Substitutions in an antibody Fv modelled against an HMA domain-containing protein

The target was an HMA domain-containing protein from Rhodobacterales: MKTLMIFSVPKMTCGHCISAIEKGIKAKGPSAVIATDLDLYLVTVQSTLEQAAVRQTIVDAGYDASVA

The starting Fv, numbered sequentially along each chain, was: VH: QVQLLESGGKLVKPGGSLRLSCAASGFTFEDSAMIWIRQAPGKGLEWISYIRARNGKKIYADSLMGRFTISRDNAKNSLYLQMNSLRTEDTAVYYCARRSPYDDEDSGGLRLDMHWGQGTLVTVSS VL: DIVMTQSPLSLPVTPGEPASISCRSSQSLDNSSGMAYLEWYLQKPGQSPQLLIYLASFRASGVPDRFSGSGSGTDFTLKISRVEAEDAGVYYCMQGMSSPRTFGGGTKVEIK

Backbone model:
Amino acid sequence: MKTLMIFSVPKMTCGHCISAIEKGIKAKGPSAVIATDLDLYLVTVQSTLEQAAVRQTIVDAGYDASVA
Amino acid sequence: QVQLLESGGKLVKPGGSLRLSCAASGFTFEDSAMIWIRQAPGKGLEWISYIRARNGKKIYADSLMGRFTISRDNAKNSLYLQMNSLRTEDTAVYYCARRSPYDDEDSGGLRLDMHWGQGTLVTVSS
Amino acid sequence: DIVMTQSPLSLPVTPGEPASISCRSSQSLDNSSGMAYLEWYLQKPGQSPQLLIYLASFRASGVPDRFSGSGSGTDFTLKISRVEAEDAGVYYCMQGMSSPRTFGGGTKVEIK
Repeated sequence: MKTLMIFSVPKMTCGHCISAIEKGIKAKGPSAVIATDLDLYLVTVQSTLEQAAVRQTIVDAGYDASVA
Repeated sequence: QVQLLESGGKLVKPGGSLRLSCAASGFTFEDSAMIWIRQAPGKGLEWISYIRARNGKKIYADSLMGRFTISRDNAKNSLYLQMNSLRTEDTAVYYCARRSPYDDEDSGGLRLDMHWGQGTLVTVSS
Repeated sequence: DIVMTQSPLSLPVTPGEPASISCRSSQSLDNSSGMAYLEWYLQKPGQSPQLLIYLASFRASGVPDRFSGSGSGTDFTLKISRVEAEDAGVYYCMQGMSSPRTFGGGTKVEIK
């Protein structure tokens, strides 16, 4: 079952950052649906992936992330 | 608890200027995006301006034509809207709003939330 | 600017019955992964607006599960499965796809 996850990603400041994060998450969960908010530095993910795994994927893309 | 209190709304003549303030409490102000939304009497909502978290990017509705400036003072937990060259169509209740994630105890997870102040009335009339 | 068009303008409903509100945008609100940047707000009489739905289908904090959002692309719907008296007010859709963000004209839900 897909769950909704929201992460704070304070260093996500541009479109390149968004692409890197989306690509990383899609590689682990191709059915993931991702939205970003550059105003609040938020990444919203709907996926069957575990929350900790998604957070780590964002970190692996180079951006500190915390559960918002 | 989150509180937003707008102030500064009053009667102003066309061509005049006015500065609105929004005092915030109950959250980490600098981590939030802050928004001004207005509602003319008997009309719908109009998003007019927001400022990203910290002293980030400022965005304005095209209809403002450069007449308004949004700003924030993170040390005072305050959001401002400087309005110049006011017109009668700027008559509205002006709302201060905050977007943030929220920990929803009922669902055991986080949801997006939005908090609004009560609004301050600006009347532009001769 | 993206134009948001709501219908109907006014929606009288009987308590306990379903209600449905339509919102159409002049451009697609979908991002590349299929998430739509569409929100729904309710303004109850004499109150500030409140967020109901974000990203087309996700309920905001404290919003009862009788509210549901659906749609993609340019066509979106808010449904109330069983209307209650406290649901009266004006409902607005809003797009967050491009700047400036824009609201629909509103749908007034009245309890009969």

All structures and effects described here come from computational prediction and may not reflect real binding.

The variant heavy P101V/L110G, in CDR-H3, was a better predicted binder than the starting design and became the current lead. Valine kept the proline's contacts with target L42 and A68. Glycine exchanged the leucine's packing against target V67 and A68 for a main-chain hydrogen bond with A68, and the backbone of heavy A53 gained a bond to target Y41. A more flexible loop may have settled closer, although neither substitution was tested alone.

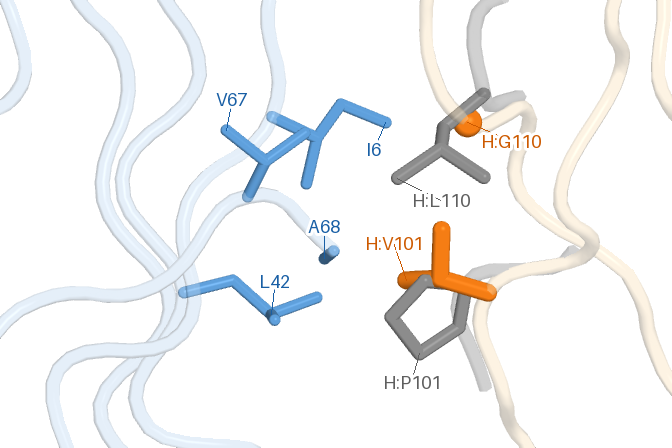
Heavy P101V/L110G near target I6, L42, V67 and A68, with old side chains gray, new ones orange and target residues blue. Each close-up shows one of several predicted models, with close polar atoms joined by dashes; the text goes by what most predictions agree on, which may be fewer bonds.

Heavy R52Y/G110W with light S32R gave a far poorer predicted binder, which could not be placed reliably on the target. Heavy R52 in CDR-H2 had formed a salt bridge with target D39 and a hydrogen bond to the L38 backbone, while light S32 had only grazed target E22. Losing the charge pair or crowding the glycine site could each account for the result.

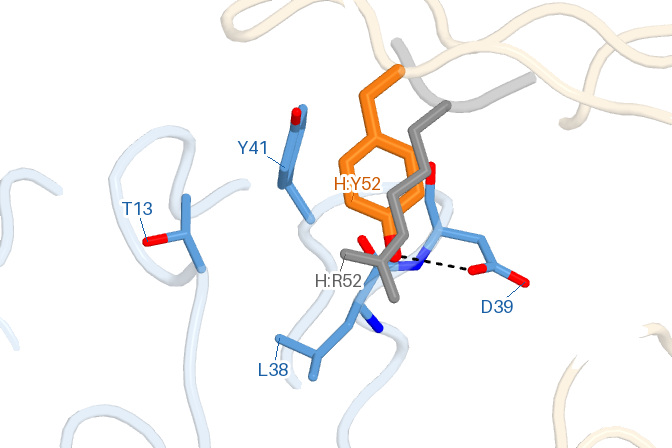
Heavy R52Y with target T13, L38, D39 and Y41.

Heavy S32N with light Y54R/F58M was a poorer predicted binder, again with an uncertain placement. Heavy S32 had only brushed target L40, and light Y54 target L4 and I6, but light F58 in CDR-L2 had rested against L4. Replacing two aromatic rings beside this nonpolar strand, one with a charge, may have been unfavorable.

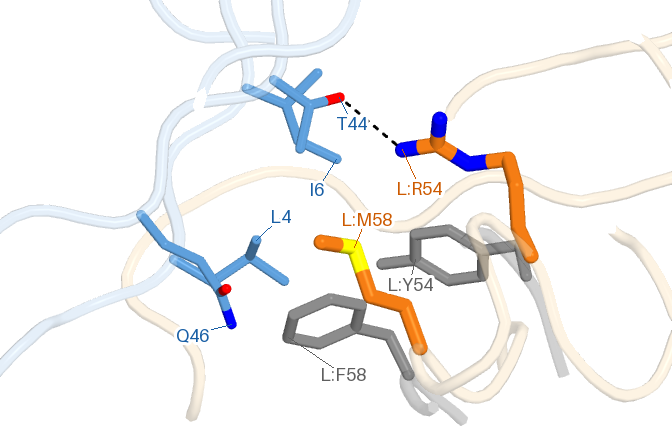
Light F58M/Y54R with target L4, I6, T44 and Q46.

Heavy A33L/A53K left predicted binding about the same and was not kept. Leucine in CDR-H1 met target D39 and L40 as alanine had. Lysine in CDR-H2 still lay against target Y41 but lacked the alanine's backbone hydrogen bonds to D39 and Y41, so the larger side chains brought no net benefit.

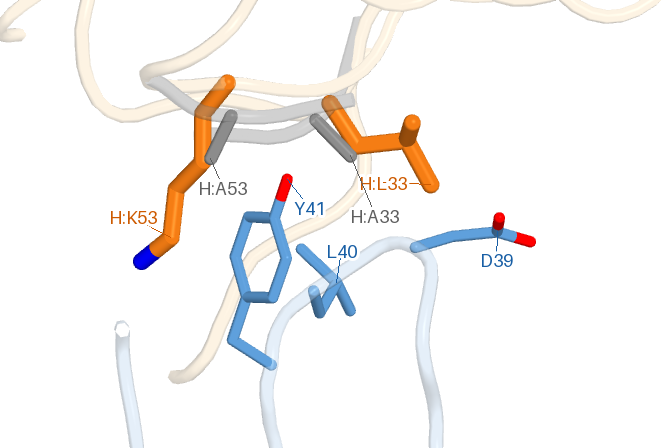
Heavy A53K/A33L with target D39, L40 and Y41.

The single substitution heavy R99D, in CDR-H3, produced a far poorer predicted binder with no dependable binding geometry. The arginine had lain against target L40, close to D37 and D39. Aspartate is too short to offer the same surface, and its charge was probably unwelcome near those acidic residues.

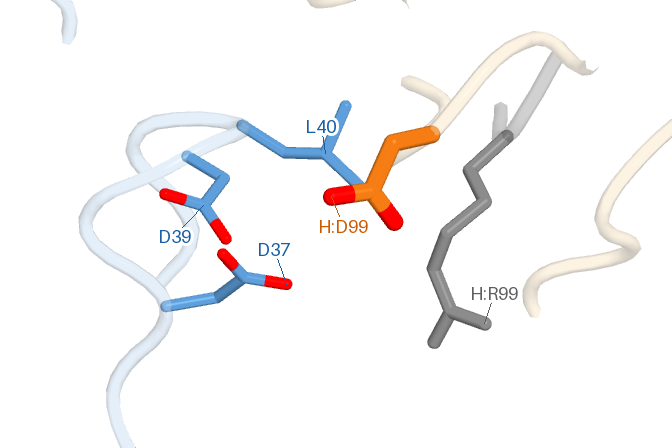
Heavy R99D, laid onto the earlier design's pose, with target D37, D39 and L40.

Heavy N55T/Y102V with light Y54V was a better predicted binder and took over as the current lead. In CDR-H2, threonine formed a hydrogen bond with target Y41, which asparagine had scarcely reached. Heavy position 102 made no lasting contact with either side chain, and light V54 gave up the tyrosine's faint contacts. The new bond was a plausible contributor, but this variant could not apportion the gain.

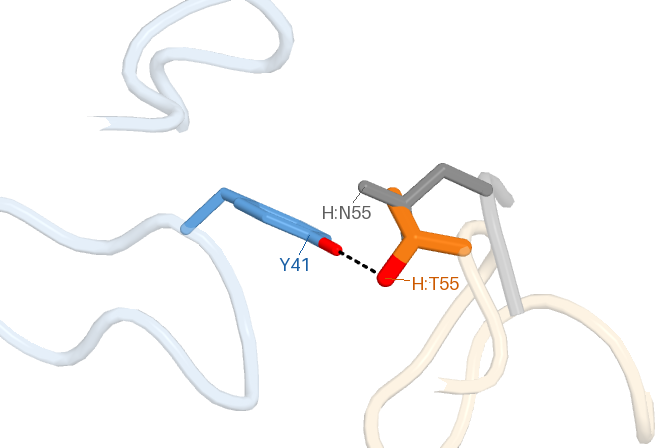
Heavy N55T with target Y41.

Combining heavy D31W/R99H with light Y37E yielded a far poorer predicted binder whose position on the target was unresolved. Heavy D31 had been marginal to target L40, whereas heavy R99 had leaned on it. Light Y37 in CDR-L1 had covered target A35 and hydrogen bonded to the T36 backbone. Removing either the arginine or the tyrosine could have been costly.

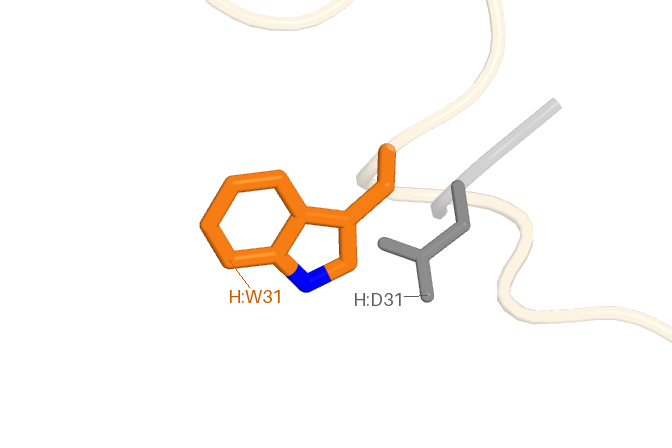
Heavy D31W, laid onto the earlier design's pose, with no target residue close enough to be drawn.

Heavy R111P was also a far poorer predicted binder, and no trustworthy arrangement emerged. The arginine's slight contact with target I6 did not explain so large a loss. Proline restricts the backbone and may have distorted CDR-H3 beside heavy G110, which bonded to target A68.

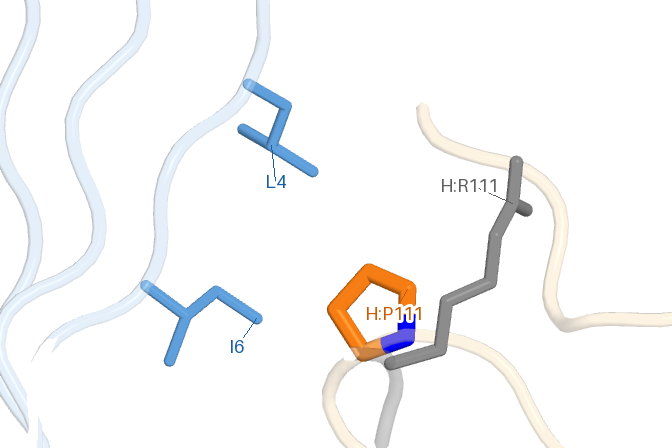
Heavy R111P with target L4 and I6.

With light M97F/R101K, in CDR-L3, predicted binding was essentially unchanged, and the current lead stayed. Neither side chain at light 97 engaged the target consistently. Lysine preserved the arginine's salt bridge with target D39, suggesting that either positive residue could serve.

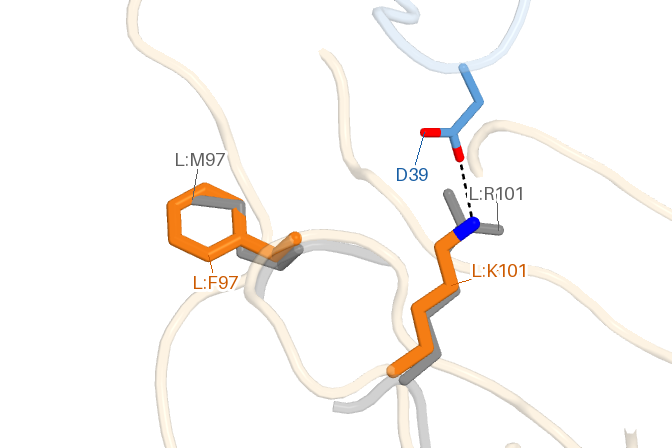
Light R101K/M97F with target D39.

Heavy T55N with light G34T/Y37L made a far poorer predicted binder, and the Fv shifted on the target. Heavy N55 lost the hydrogen bond to target Y41. Light L37, lacking a hydroxyl, lost the bond to the T36 backbone and only skimmed A35 and T36. Light T34 pressed against target I34, where glycine had just grazed V33. Heavy Y50 and R52 found new contacts around target D39 to Y41, but R52 lost its packing with L38, heavy A53 its bond to Y41, and heavy V101 its contact with L42. The damage therefore appeared to spread beyond the substituted sites.

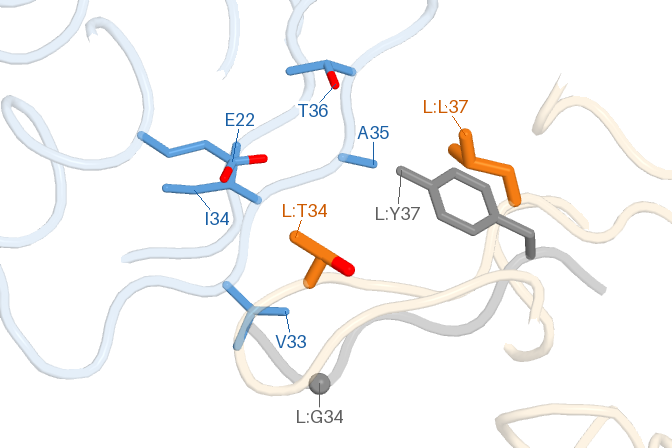
Light Y37L/G34T with target E22, V33, I34, A35 and T36.

Heavy Y50H, in CDR-H2, was a far better predicted binder and became the current lead. In the preceding lead, tyrosine had simply rested against target D39, whereas histidine formed a hydrogen bond with it. The smaller ring probably placed a donor at a more suitable distance from this aspartate, which heavy R52 and light R101 also engaged.

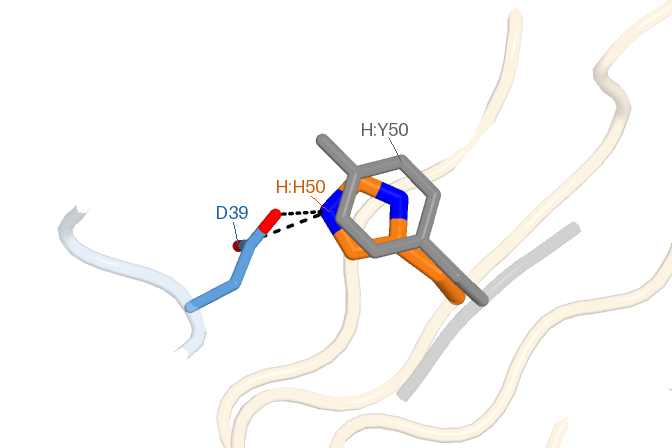
Heavy Y50H with target D39.

A far poorer predicted binder resulted from heavy H50Y/A53S. Tyrosine again met target D39 without a hydrogen bond. Serine retained only weak contact with D39 and Y41, where the alanine's backbone had bonded to both. The reversion alone might have sufficed, so the cost of serine remained unclear.

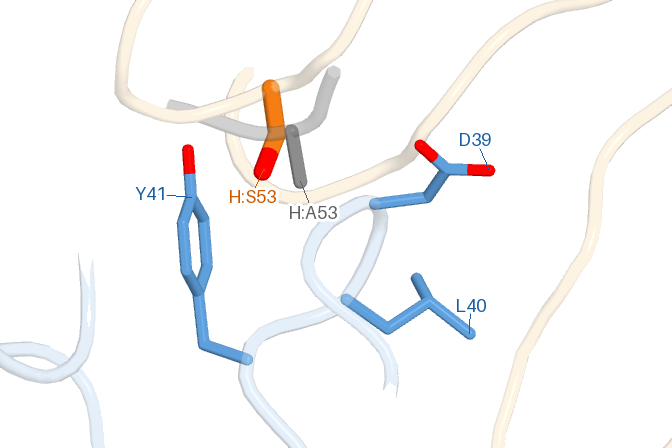
Heavy A53S with target D39, L40 and Y41.

Light V54Y, a framework reversion, was a poorer predicted binder. Valine had no persistent target contact and tyrosine only brushed target I6, so the contacts did not explain the difference. The result did suggest that valine had contributed to the earlier three-substitution gain.

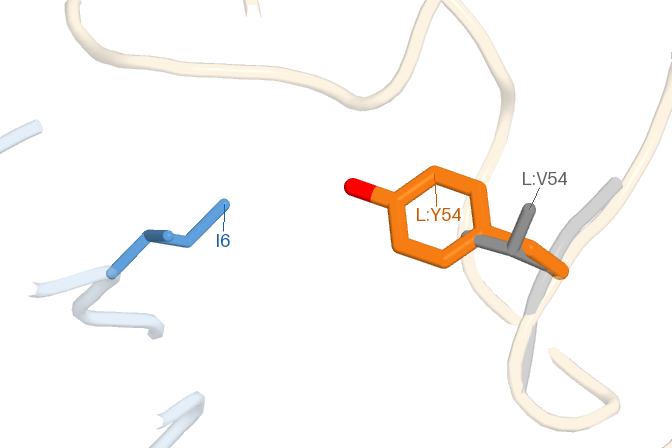
Light V54Y with target I6.

Heavy H50S proved a far poorer predicted binder. Serine hardly reached target D39, the hydrogen bond disappeared, and heavy T55 no longer lay against target Y41. A small polar residue was apparently insufficient, since the donor also had to span the gap.

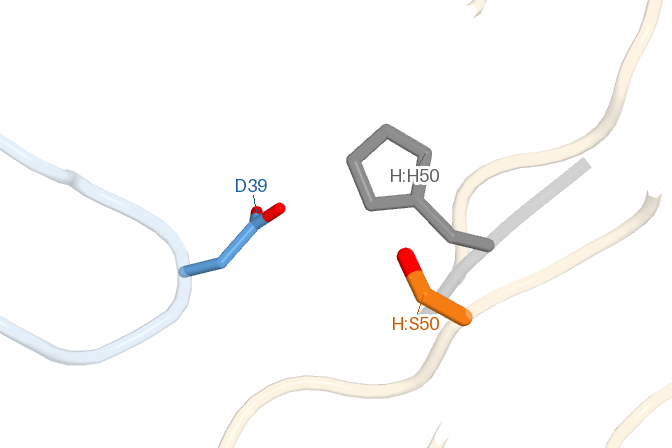
Heavy H50S with target D39.

Heavy H50Y/R111V with light V54Y was a far poorer predicted binder than the current lead. The hydrogen bond from heavy 50 to target D39 gave way to simple packing. Heavy V111, like the arginine, only grazed target I6, as did light Y54. Both reversions undid substitutions already shown to be favorable.

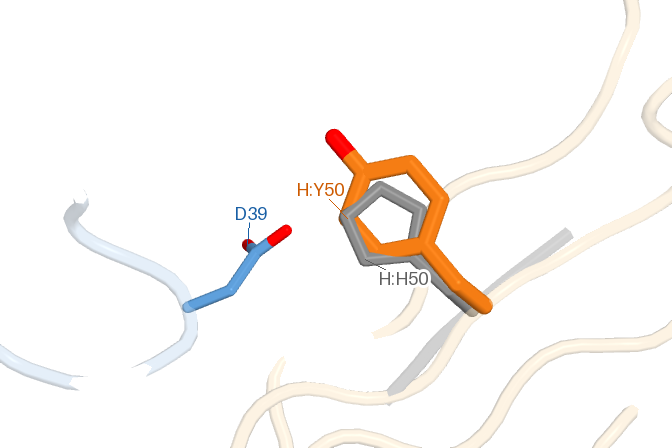
Heavy H50Y with target D39.

Heavy H50Y/R111V, with light V54 left in place, was likewise a far poorer predicted binder. Tyrosine again lacked the bond to target D39, and heavy V111 made no sustained contact. Heavy R99 gained contact with target L40, but heavy T55 lost its packing with Y41 and light F58 with Q46. The effect of valine at heavy 111 could not be separated from the reversion.

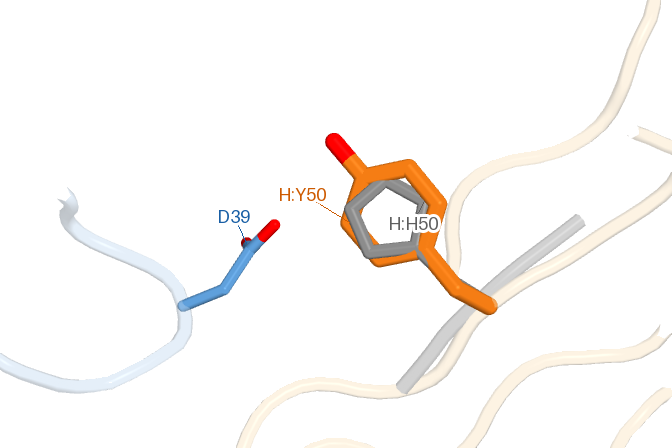
Heavy H50Y with target D39.

Pairing heavy H50Y with light A36S gave a poorer predicted binder. Light 36 in CDR-L1 made no regular target contact as either residue. Here tyrosine both lay against target D39 and hydrogen bonded to it, which may explain why the loss was smaller than in the other H50Y variants. Tyrosine could thus make the bond, but seemed to do so less dependably than histidine.

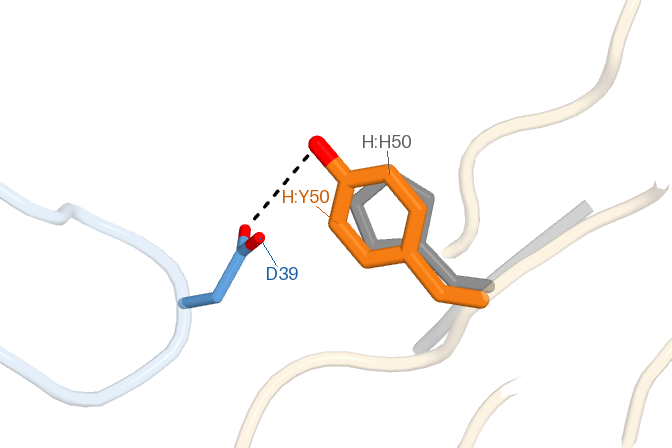
Heavy H50Y with target D39.

The best design overall carried heavy Y50H/N55T/P101V/Y102V/L110G and light Y54V. It was a far better predicted binder than the starting Fv, although its modelled interface was only moderately confident. Its sequence was: VH: QVQLLESGGKLVKPGGSLRLSCAASGFTFEDSAMIWIRQAPGKGLEWISHIRARTGKKIYADSLMGRFTISRDNAKNSLYLQMNSLRTEDTAVYYCARRSVVDDEDSGGGRLDMHWGQGTLVTVSS VL: DIVMTQSPLSLPVTPGEPASISCRSSQSLDNSSGMAYLEWYLQKPGQSPQLLIVLASFRASGVPDRFSGSGSGTDFTLKISRVEAEDAGVYYCMQGMSSPRTFGGGTKVEIK

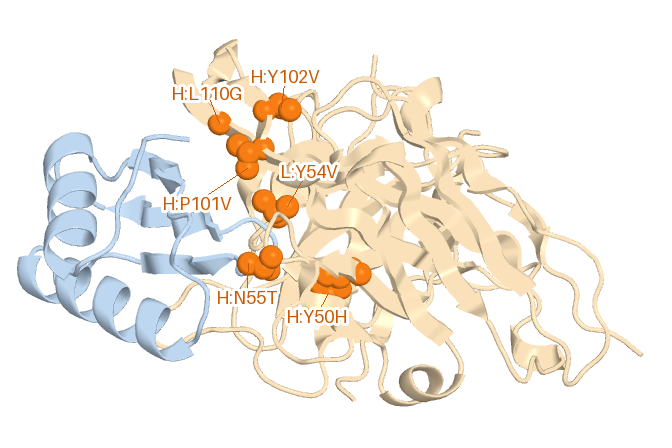
The whole final complex, with the target pale blue, the binder pale orange and side chains that differ from the start as orange spheres.

Overall, the predictions favored a binder that surrounded target D39 with donors and positive charge: histidine at heavy 50, arginine at heavy 52, and arginine or lysine at light 101. Target Y41 was engaged by threonine at heavy 55 and the backbone of heavy A53. Valine at heavy 101 and glycine at heavy 110 suited target L42 and A68, although they were introduced only as a pair. On the light chain, N31, S33 and Y37 bonded to the target backbone at I34 and T36, while M35, L55 and F58 covered the strand surface formed by target L4, V33 to A35, T44 and Q46. Valine was preferred to tyrosine at light 54.

The predictions disfavored serine or tyrosine at heavy 50, aspartate in place of heavy R99, and proline at heavy 111. Variants replacing heavy R52 or light Y37 were also far poorer predicted binders, but always carried other substitutions, so the case for keeping those two residues rested partly on their contacts.